Side-chain requirements of a minibinder for a DUF5817 domain-containing protein

An aspartate projecting from a loop marked one end of the binding site on the target, a DUF5817 domain-containing protein from Methanosarcinaceae. A 75-residue minibinder was varied against this site, with each variant built on the running best. All structures and effects on binding described here were computed rather than measured.

The target sequence was: MYYVFVCPSCQKHAQLWQPGAKTVGCQSCNAKIQTNSLRVFGPFETHAEAVEKRSAVQAELSQLPGSFSQQGLSVPAEKEVQMKPPKAKKPQQIILDVLKEKGTMIVGDCEYYCFERGVDNETFQKILTKLIEAGEVYRPDKGLIALVP

The starting binder was: SIREELRRAAEEARIVARRVRGSKNSRIKMYLYFLRNHINALDEYGDEISEMTARILRSDFEKLIEEIEKVLASQ

In silico complex, binder last:
């Protein structure tokens, strides 16, 4: 029997698996994963079925923003297509545009809107910090952000 | 008392969030995500926020609840 899992460490790589060892290595990030609590798709009777499922899961992972993929969140397809033109906008410009359009907001809400526009959560936090340090964004209160007027 | 109004809005938001938990409607899922963001912000910063921030959060809770109720009413 064949199975497919998504690496719980990097959450970006789908991999074929067969039960046997107590650990398995992620082929992408090299994390050592305990198999006793591993969440898997399957069983698949044939290698070909498992390969097909792995490819489908990997395609879905390539479309999902980082940490939200674990919640089973369904992102509208038109939003993903519209928001992901290559090299259309830099992450800092995306953050500034969201704040310009929507005004003062909770950091988590801004992170969500930017994620919809192709800015992963880690990049968002790094760039937000730089924008605050540069004086383009400020915190009118704890948990809130806004454009500097 | 805007802080009392905010606490009551947040309590209503918690009730609404429990009522719609597990919904398959994509708009309700989105509104629930924002409700949880606001609830978490209160849990983390509630003692440290200004009255201006409390007005913003209270208004956001009220809008989110209203939007959820509109979707529920259209079903």
């Amino acid at each position: 029997m064949y199975y497919v899992f998504v690496c719980p460490s990097c959450q970006k790589h789908a991999q074929l698996w067969q039960p046997g060892a107590k650990t398995v290595g992620c082929q992408s990030c090299n994390a050592k994963i305990q198999t006793n609590s591993l969440r898997v798709f399957g069983p698949f009777e044939t290698h070909a079925e498992a390969v097909e499922k792995r490819s489908a899961v990997q395609a879905e992972l390539s479309q999902l923003p980082g940490s939200f993929s674990q919640q089973g969140l369904s992102v509208p397809a038109e939003k993903e297509v519209q928001m992901k033109p290559p090299k259309a906008k830099k992450p800092q410009q995306i953050i500034l545009d969201v704040l310009k359009e929507k005004g003062t907001m909770i950091v988590g809400d801004c992170e969500y809107y930017c994620f919809e526009r192709g800015v992963d959560n880690e990049t968002f936090q790094k760039i937000l910090t730089k924008l605050i340090e540069a004086g383009e964004v400020y915190r009118p209160d704890k948990g809130l952000i806004a454009l500097v007027p | 008392s805007i802080r009392e109004e905010l606490r009551r809005a947040a309590e209503e938001a918690r009730i609404v969030a429990r009522r719609v938990r597990g919904s398959k409607n994509s708009r309700i899922k989105m509104y629930l995500y924002f409700l949880r963001n606001h609830i978490n912000a209160l849990d983390e910063y509630g003692d440290e926020i200004s009255e201006m921030t409390a007005r913003i959060l209270r208004s956001d809770f009220e809008k989110l609840i209203e939007e959820i109720e509109k979707v529920l009413a259209s079903q």

In the starting complex, that aspartate, Asp141, was hydrogen-bonded to the binder's Ser50 and Thr53, while the adjacent Lys142 met the binder's Tyr45 and Glu48. The target's Ile106 lay against His38 and Leu57 of the binder. Further along, a target helix bearing Gly108, Asp109, Tyr112 and Tyr113 faced the binder's Tyr33, Phe34 and Asn37.

Given Ala41 to Ile, in the binder's second helix, the model predicted improved binding. The alanine had only grazed the target's Ile106, whereas the isoleucine rested against both Ile106 and Gly143, although the binder's Tyr45 lost its own contact with that glycine. The larger hydrophobic side chain probably filled space that a methyl group could not. The substitution was carried forward.

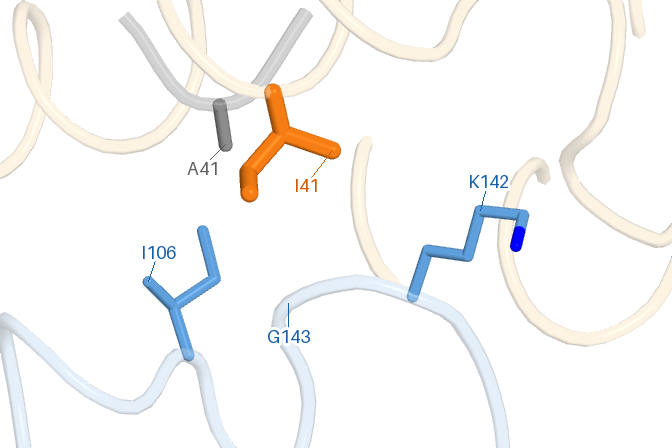
Ala41 to Ile, with the old side chain in gray, the new one in orange, and the target's Ile106, Lys142 and Gly143 in blue. Throughout, dashed lines are the polar contacts of just the one model drawn; the text counts only contacts that most of the models share.

For the variant combining Tyr33 to Gln in the second helix with Thr53 to Tyr in the third, binding was expected to be weaker than the running best's. Gln33 scarcely reached the target's Tyr112, on which the tyrosine had rested. Tyr53 exchanged the hydrogen bond to the target's Asp141 for one to the Lys142 backbone, and the binder's Ile41, Ser50 and Leu57 all lost contacts. The bulky ring may have displaced its neighbours, though either substitution could have been responsible.

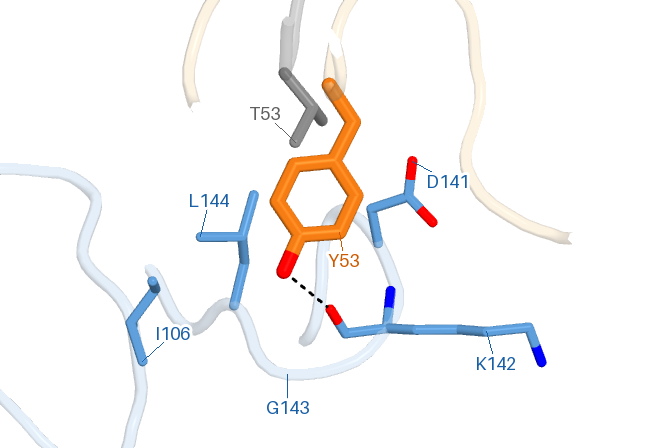
Thr53 to Tyr, beside the target's Asp141, Lys142 and Leu144.

Carrying Met30 to Val in the second helix and Thr53 to Phe, the binder was predicted to interact far more weakly than the running best. Met30 had leaned on the target's Tyr112, and Thr53 had offered Asp141 a hydroxyl that phenylalanine lacks. The variant could not be placed reliably on the target, so the loss of those interactions remained an inference.

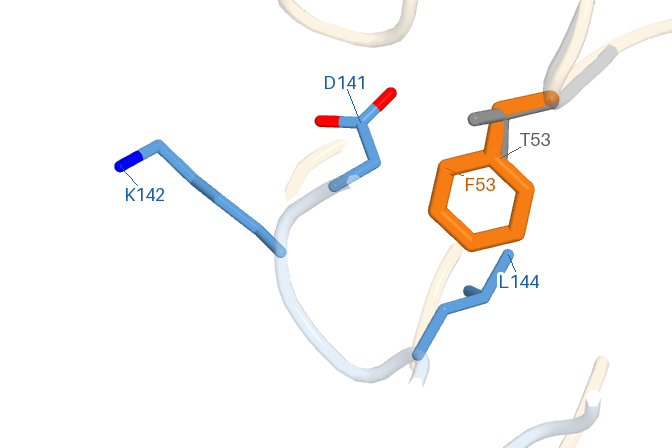
Thr53 to Phe, laid onto the earlier design's pose near the target's Asp141, Lys142 and Leu144.

With His38 to Leu in the second helix and Ser50 to Asn in the following loop, the model expected greatly diminished binding. His38 had lain against the target's Ile106, and Ser50 had held Asp141 through both backbone and side chain. Asparagine may have been too long to reproduce that geometry, but no dependable structure emerged and the substitutions were not separated.

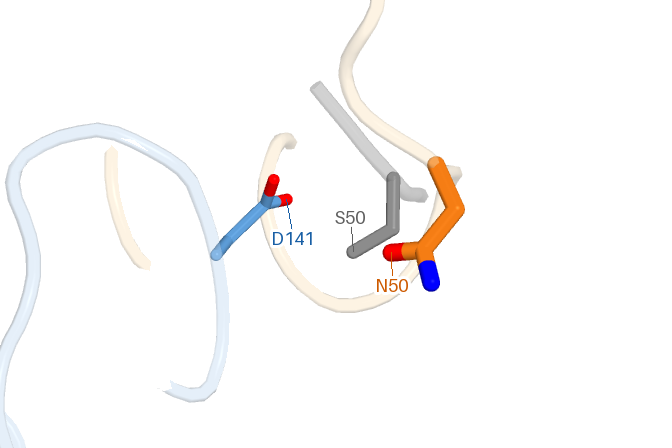
Ser50 to Asn, superimposed on the earlier design's pose beside the target's Asp141.

For the Ile49 to Asn variant, altered in the same loop, predicted binding was weaker than the running best's. Both side chains made only glancing contact with the target's Asp141, and the binder's Met52 gained a contact with the target's Pro140. These contacts did not account for the decline.

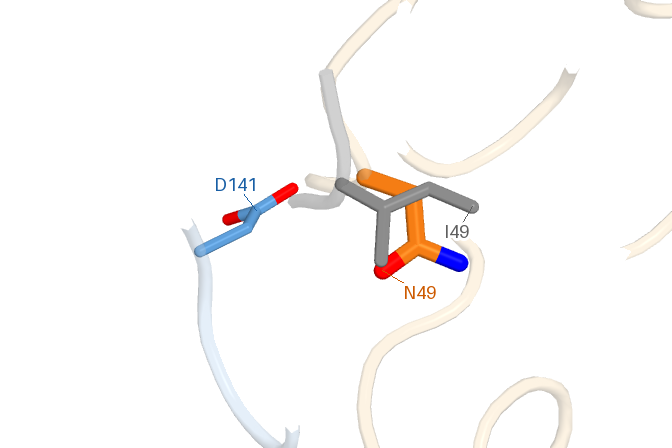
Ile49 to Asn near the target's Asp141, with the old binder laid onto the new pose.

Bearing Phe34 to Lys and His38 to Arg, both in the second helix, the binder formed a weaker modelled interaction than the running best. Phe34 had covered the target's Asp109, Tyr112 and Tyr113, whereas the lysine offered only a hydrogen bond to Tyr113. Arg38 stayed on Ile106 and added a salt bridge to Asp109, and the binder's Asn37 gained a hydrogen bond to the Gly108 backbone. The new polar contacts apparently did not repay the lost packing, which extended to the binder's Thr53 and Leu57.

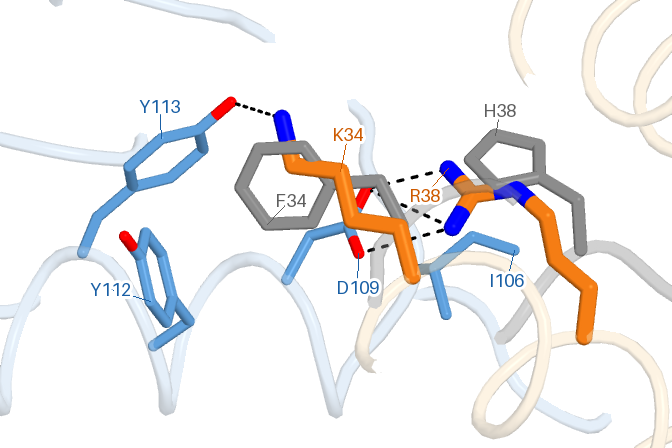
Phe34 to Lys and His38 to Arg, with the target's Ile106, Asp109, Tyr112 and Tyr113.

Given Tyr45 to Glu, in the second helix, the model predicted sharply diminished binding. The tyrosine had lain along the target's Lys142, and although glutamate might in principle pair with a lysine, the variant had no convincing placement. A broad ring against the lysine's aliphatic stem may have mattered more than extra negative charge, particularly as the binder's Glu48 already supplied a salt bridge.

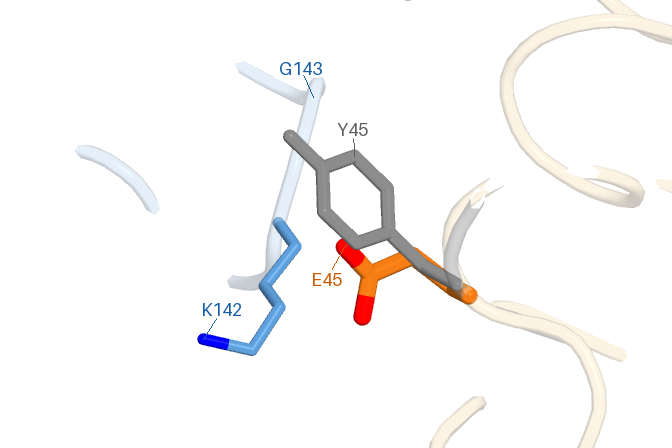
Tyr45 to Glu, laid onto the earlier design's pose by the target's Lys142 and Gly143.

For the Ile56 to Trp variant, altered in the third helix, binding was expected to be far stronger than the running best's. The isoleucine had touched only the target's Thr104, while the indole spread across Thr104, Met105, Ile106 and Leu144. Elsewhere in the binder, Ile49 settled against Asp141 and Leu57 eased away from Ile106. Covering this largely nonpolar patch plausibly explained the gain, and Trp56 joined Ile41 in the running best.

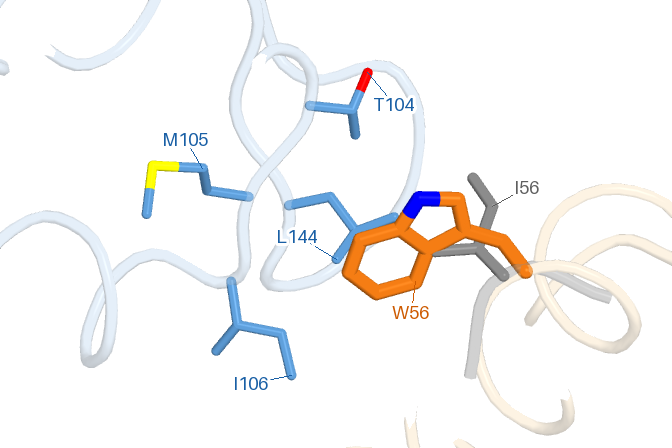
Ile56 to Trp with the target's Thr104, Met105, Ile106 and Leu144, the old binder laid onto the new pose.

Carrying Arg27 to His and Tyr45 to Met, both in the second helix, the binder made a far weaker predicted interaction than the running best. Arg27 had reached the target's Ala48 and Val51, of which histidine kept only Ala48. Met45 touched both Asp141 and Lys142, but the binder's Glu48 and Ile49 lost their packing against that loop. The cost could have arisen at either position.

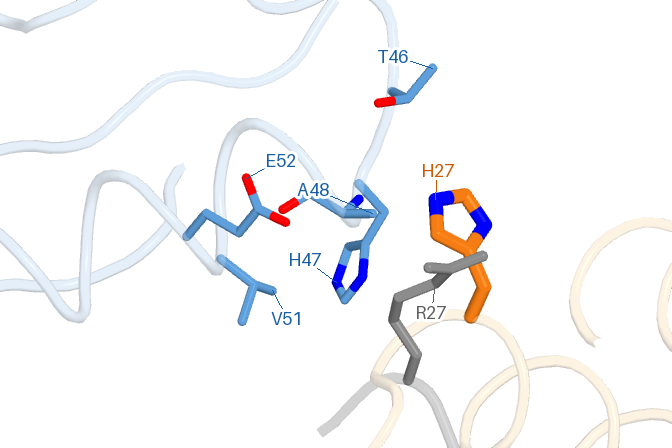
Arg27 to His, near the target's Ala48, Val51 and Glu52.

With His38 to Val alone, the model expected much diminished binding. Valine lay against the target's Ile106 just as histidine had, so the contacts left the result unexplained. One possibility was that a wholly nonpolar side chain was poorly suited to a position near the target's Asp109.

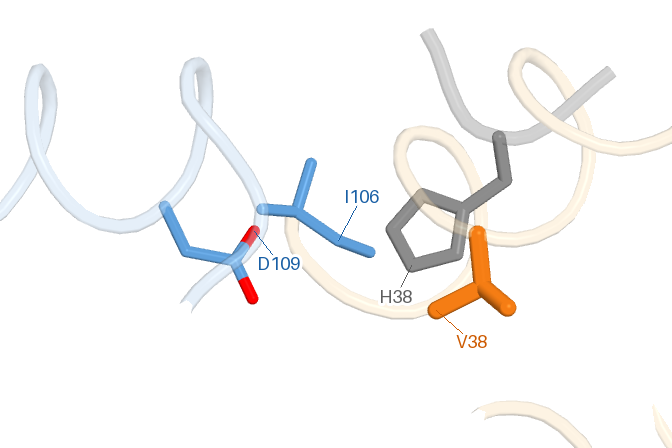
His38 to Val, beside the target's Ile106 and Asp109.

For the variant with Ser26 to Glu and Asn37 to Leu, both in the second helix, computed binding was far weaker than the running best's. Ser26 had only skirted the target's Val51, Arg54 and Ser55, while Asn37 had sat against Gly108 and hydrogen-bonded to Asp109. Leucine cannot make that bond, but no trustworthy complex was obtained, and an effect of the glutamate could not be excluded.

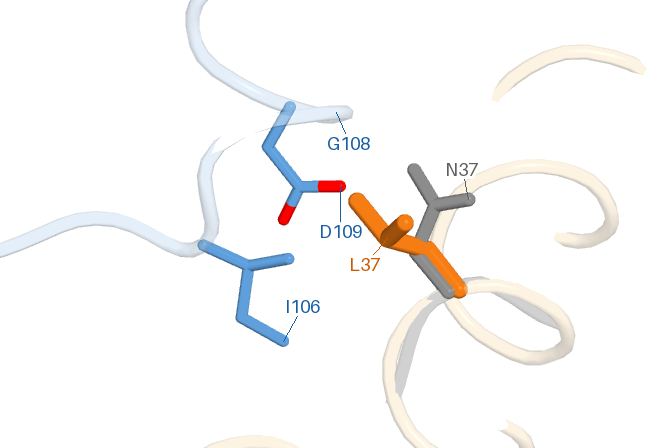
Asn37 to Leu, superimposed on the earlier design's pose with the target's Ile106, Gly108 and Asp109.

Bearing Ser26 to Lys and Ile49 to Leu, the binder formed a predicted interaction that roughly matched that of the running best. Lys26 found no lasting partner on the target, and Leu49 only brushed Asp141 and Lys142, where isoleucine had rested on Asp141. Both positions seemed peripheral enough to tolerate these changes, which were not retained.

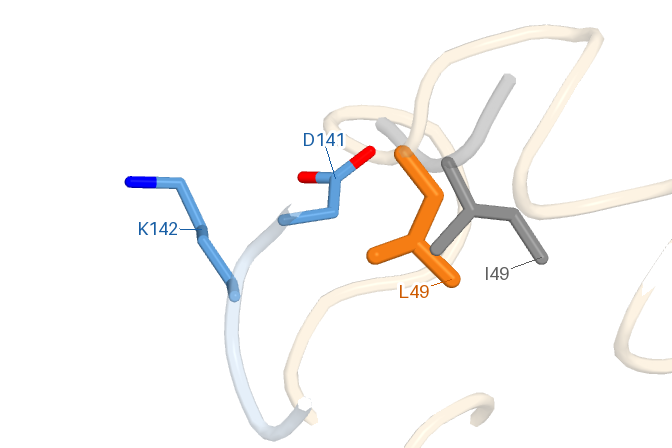
Ile49 to Leu, next to the target's Asp141 and Lys142.

Given Asn37 to Leu and Thr53 to Ser, the model predicted greatly diminished binding. Ser53 preserved the threonine's hydrogen bond and packing with the target's Asp141. Leu37 remained against Gly108 but gave up the hydrogen bond to Asp109. Depriving that carboxylate of its partner was the likelier cause, although Leu37 was never examined alone.

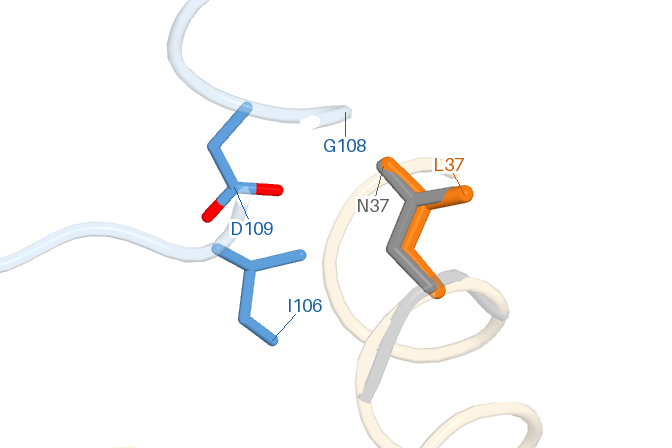
Asn37 to Leu, facing the target's Ile106, Gly108 and Asp109.

For the variant with Arg27 to Tyr and His38 to Tyr, binding was expected to be much weaker than the running best's. Arg27 had contacted the target's Ala48 and Val51, and His38 its Ile106, but the new complex was too uncertain for contacts to be assigned. Crowding by either aromatic ring was conceivable.

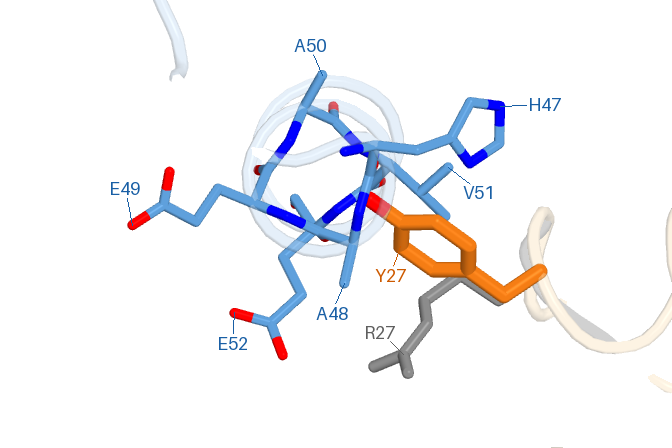
Arg27 to Tyr, laid onto the earlier design's pose along the target's His47 through Glu52.

Carrying His38 to Thr and, in the third helix, Met52 to Lys, the binder formed a stronger modelled interaction than the running best. Thr38 kept the contact with the target's Ile106, and neither residue at position 52 engaged the target consistently, so the contacts revealed no clear cause. Threonine resembles valine in shape, but its hydroxyl may have been better suited to the vicinity of Asp109. Lysine may also have helped through surface charge. Both substitutions were carried forward.

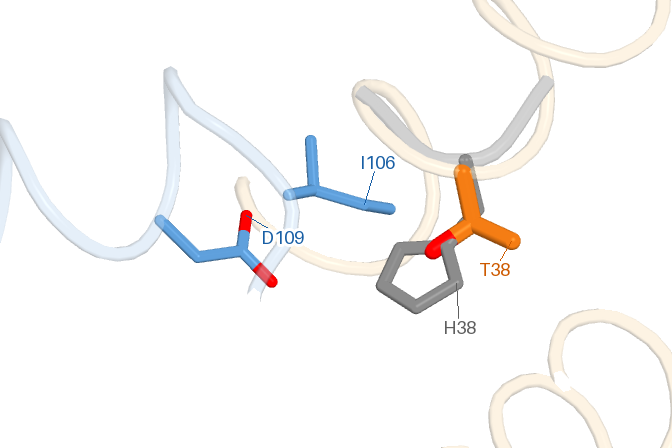
His38 to Thr, beside the target's Ile106 and Asp109.

With Leu57 to Lys, in the third helix, the model expected severely diminished binding. The leucine by then made only marginal contact with the target's Ile106, and the lysine variant could not be positioned with any assurance. So small a contact hardly explained the loss, which may instead have reflected a charge placed among nonpolar side chains, or disturbed packing between the binder's helices.

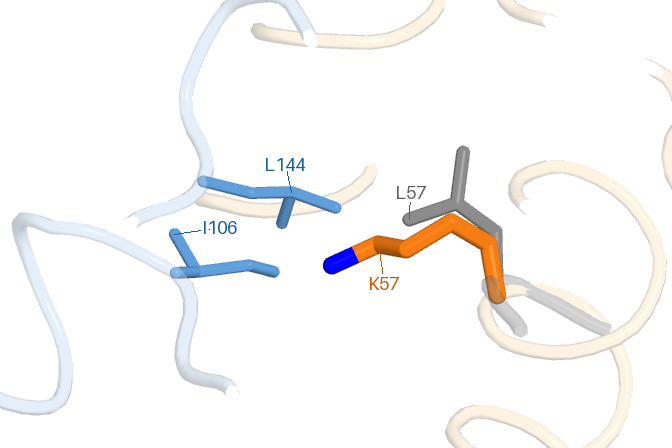
Leu57 to Lys, superimposed on the earlier design's pose near the target's Ile106 and Leu144.

For the Phe34 to Ile variant, predicted binding was far weaker than the running best's. The phenyl ring had spanned the target's Asp109, Tyr112 and Tyr113, and no reliable arrangement was found with isoleucine. Hydrophobicity alone appeared insufficient, perhaps because a short, branched side chain lacks the reach and flat face of a ring.

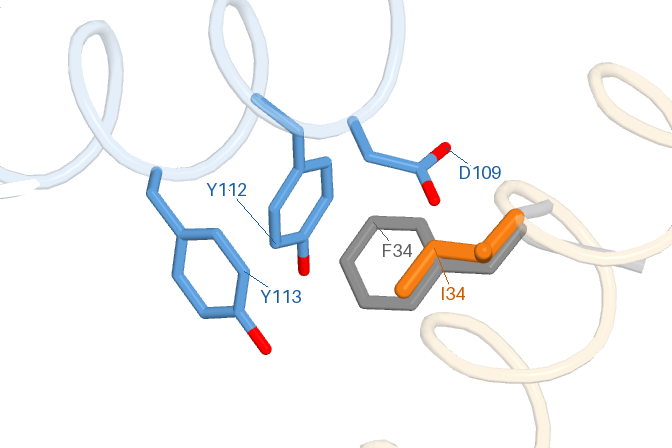
Phe34 to Ile, laid onto the earlier design's pose with the target's Asp109, Tyr112 and Tyr113.

Bearing Phe34 to Lys alone, the binder was predicted to interact much more weakly than the running best. Lysine touched the target's Asp109 and hydrogen-bonded to Tyr113, but the packing against Tyr112 and Tyr113 disappeared, and the binder's Trp56 lost contact with Thr104. A hydrogen bond seemed a poor exchange for aromatic contact on this helix.

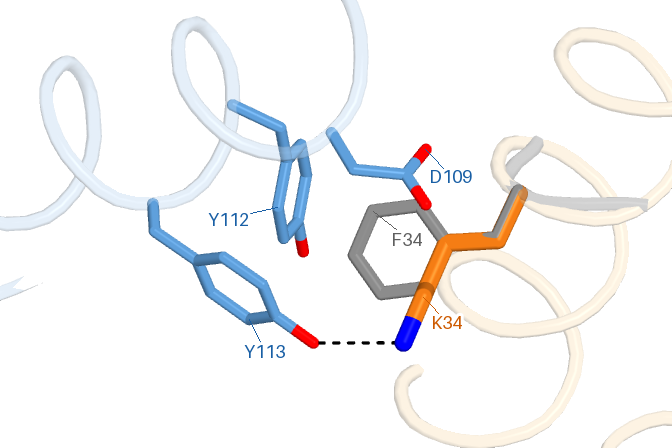
Phe34 to Lys, facing the target's Asp109, Tyr112 and Tyr113.

The best design overall combined His38 to Thr, Ala41 to Ile, Met52 to Lys and Ile56 to Trp. Its interface was modelled with confidence, and its predicted binding was far stronger than that of the starting binder.

Its sequence was: SIREELRRAAEEARIVARRVRGSKNSRIKMYLYFLRNTINILDEYGDEISEKTARWLRSDFEKLIEEIEKVLASQ

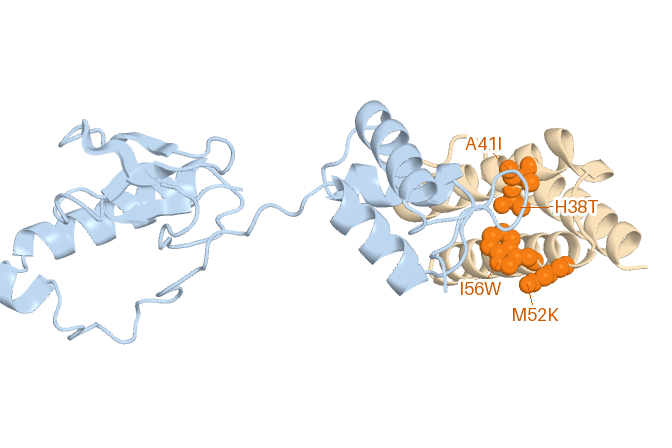
The whole final complex, with the target in pale blue, the binder in pale orange and the side chains that differ from the start as orange spheres.

Taken together, the predictions favored fuller hydrophobic coverage around the target's Ile106, supplied by isoleucine at binder position 41 and especially by tryptophan at 56. They also favored aromatic rings on either side, with Phe34 against the target's Tyr112 and Tyr113, and Tyr45 along its Lys142. The preferred designs kept compact polar partners for the target's aspartates, namely Asn37 for Asp109, and Ser50 and Thr53 for Asp141, although these positions were changed only in paired substitutions. Threonine was favored at 38, at least in company with Lys52.

The predictions disfavored lysine or isoleucine at binder position 34, valine at 38, glutamate at 45, asparagine at 49 and lysine at 57, as well as the variants containing leucine at 37 or an aromatic ring at 53. The binder's Asp60 remained close to the like-charged Asp109 of the target, a possible liability that went untested. On the whole, the modelled site favored added nonpolar contact at its centre, provided that the surrounding rings and hydrogen bonds were preserved.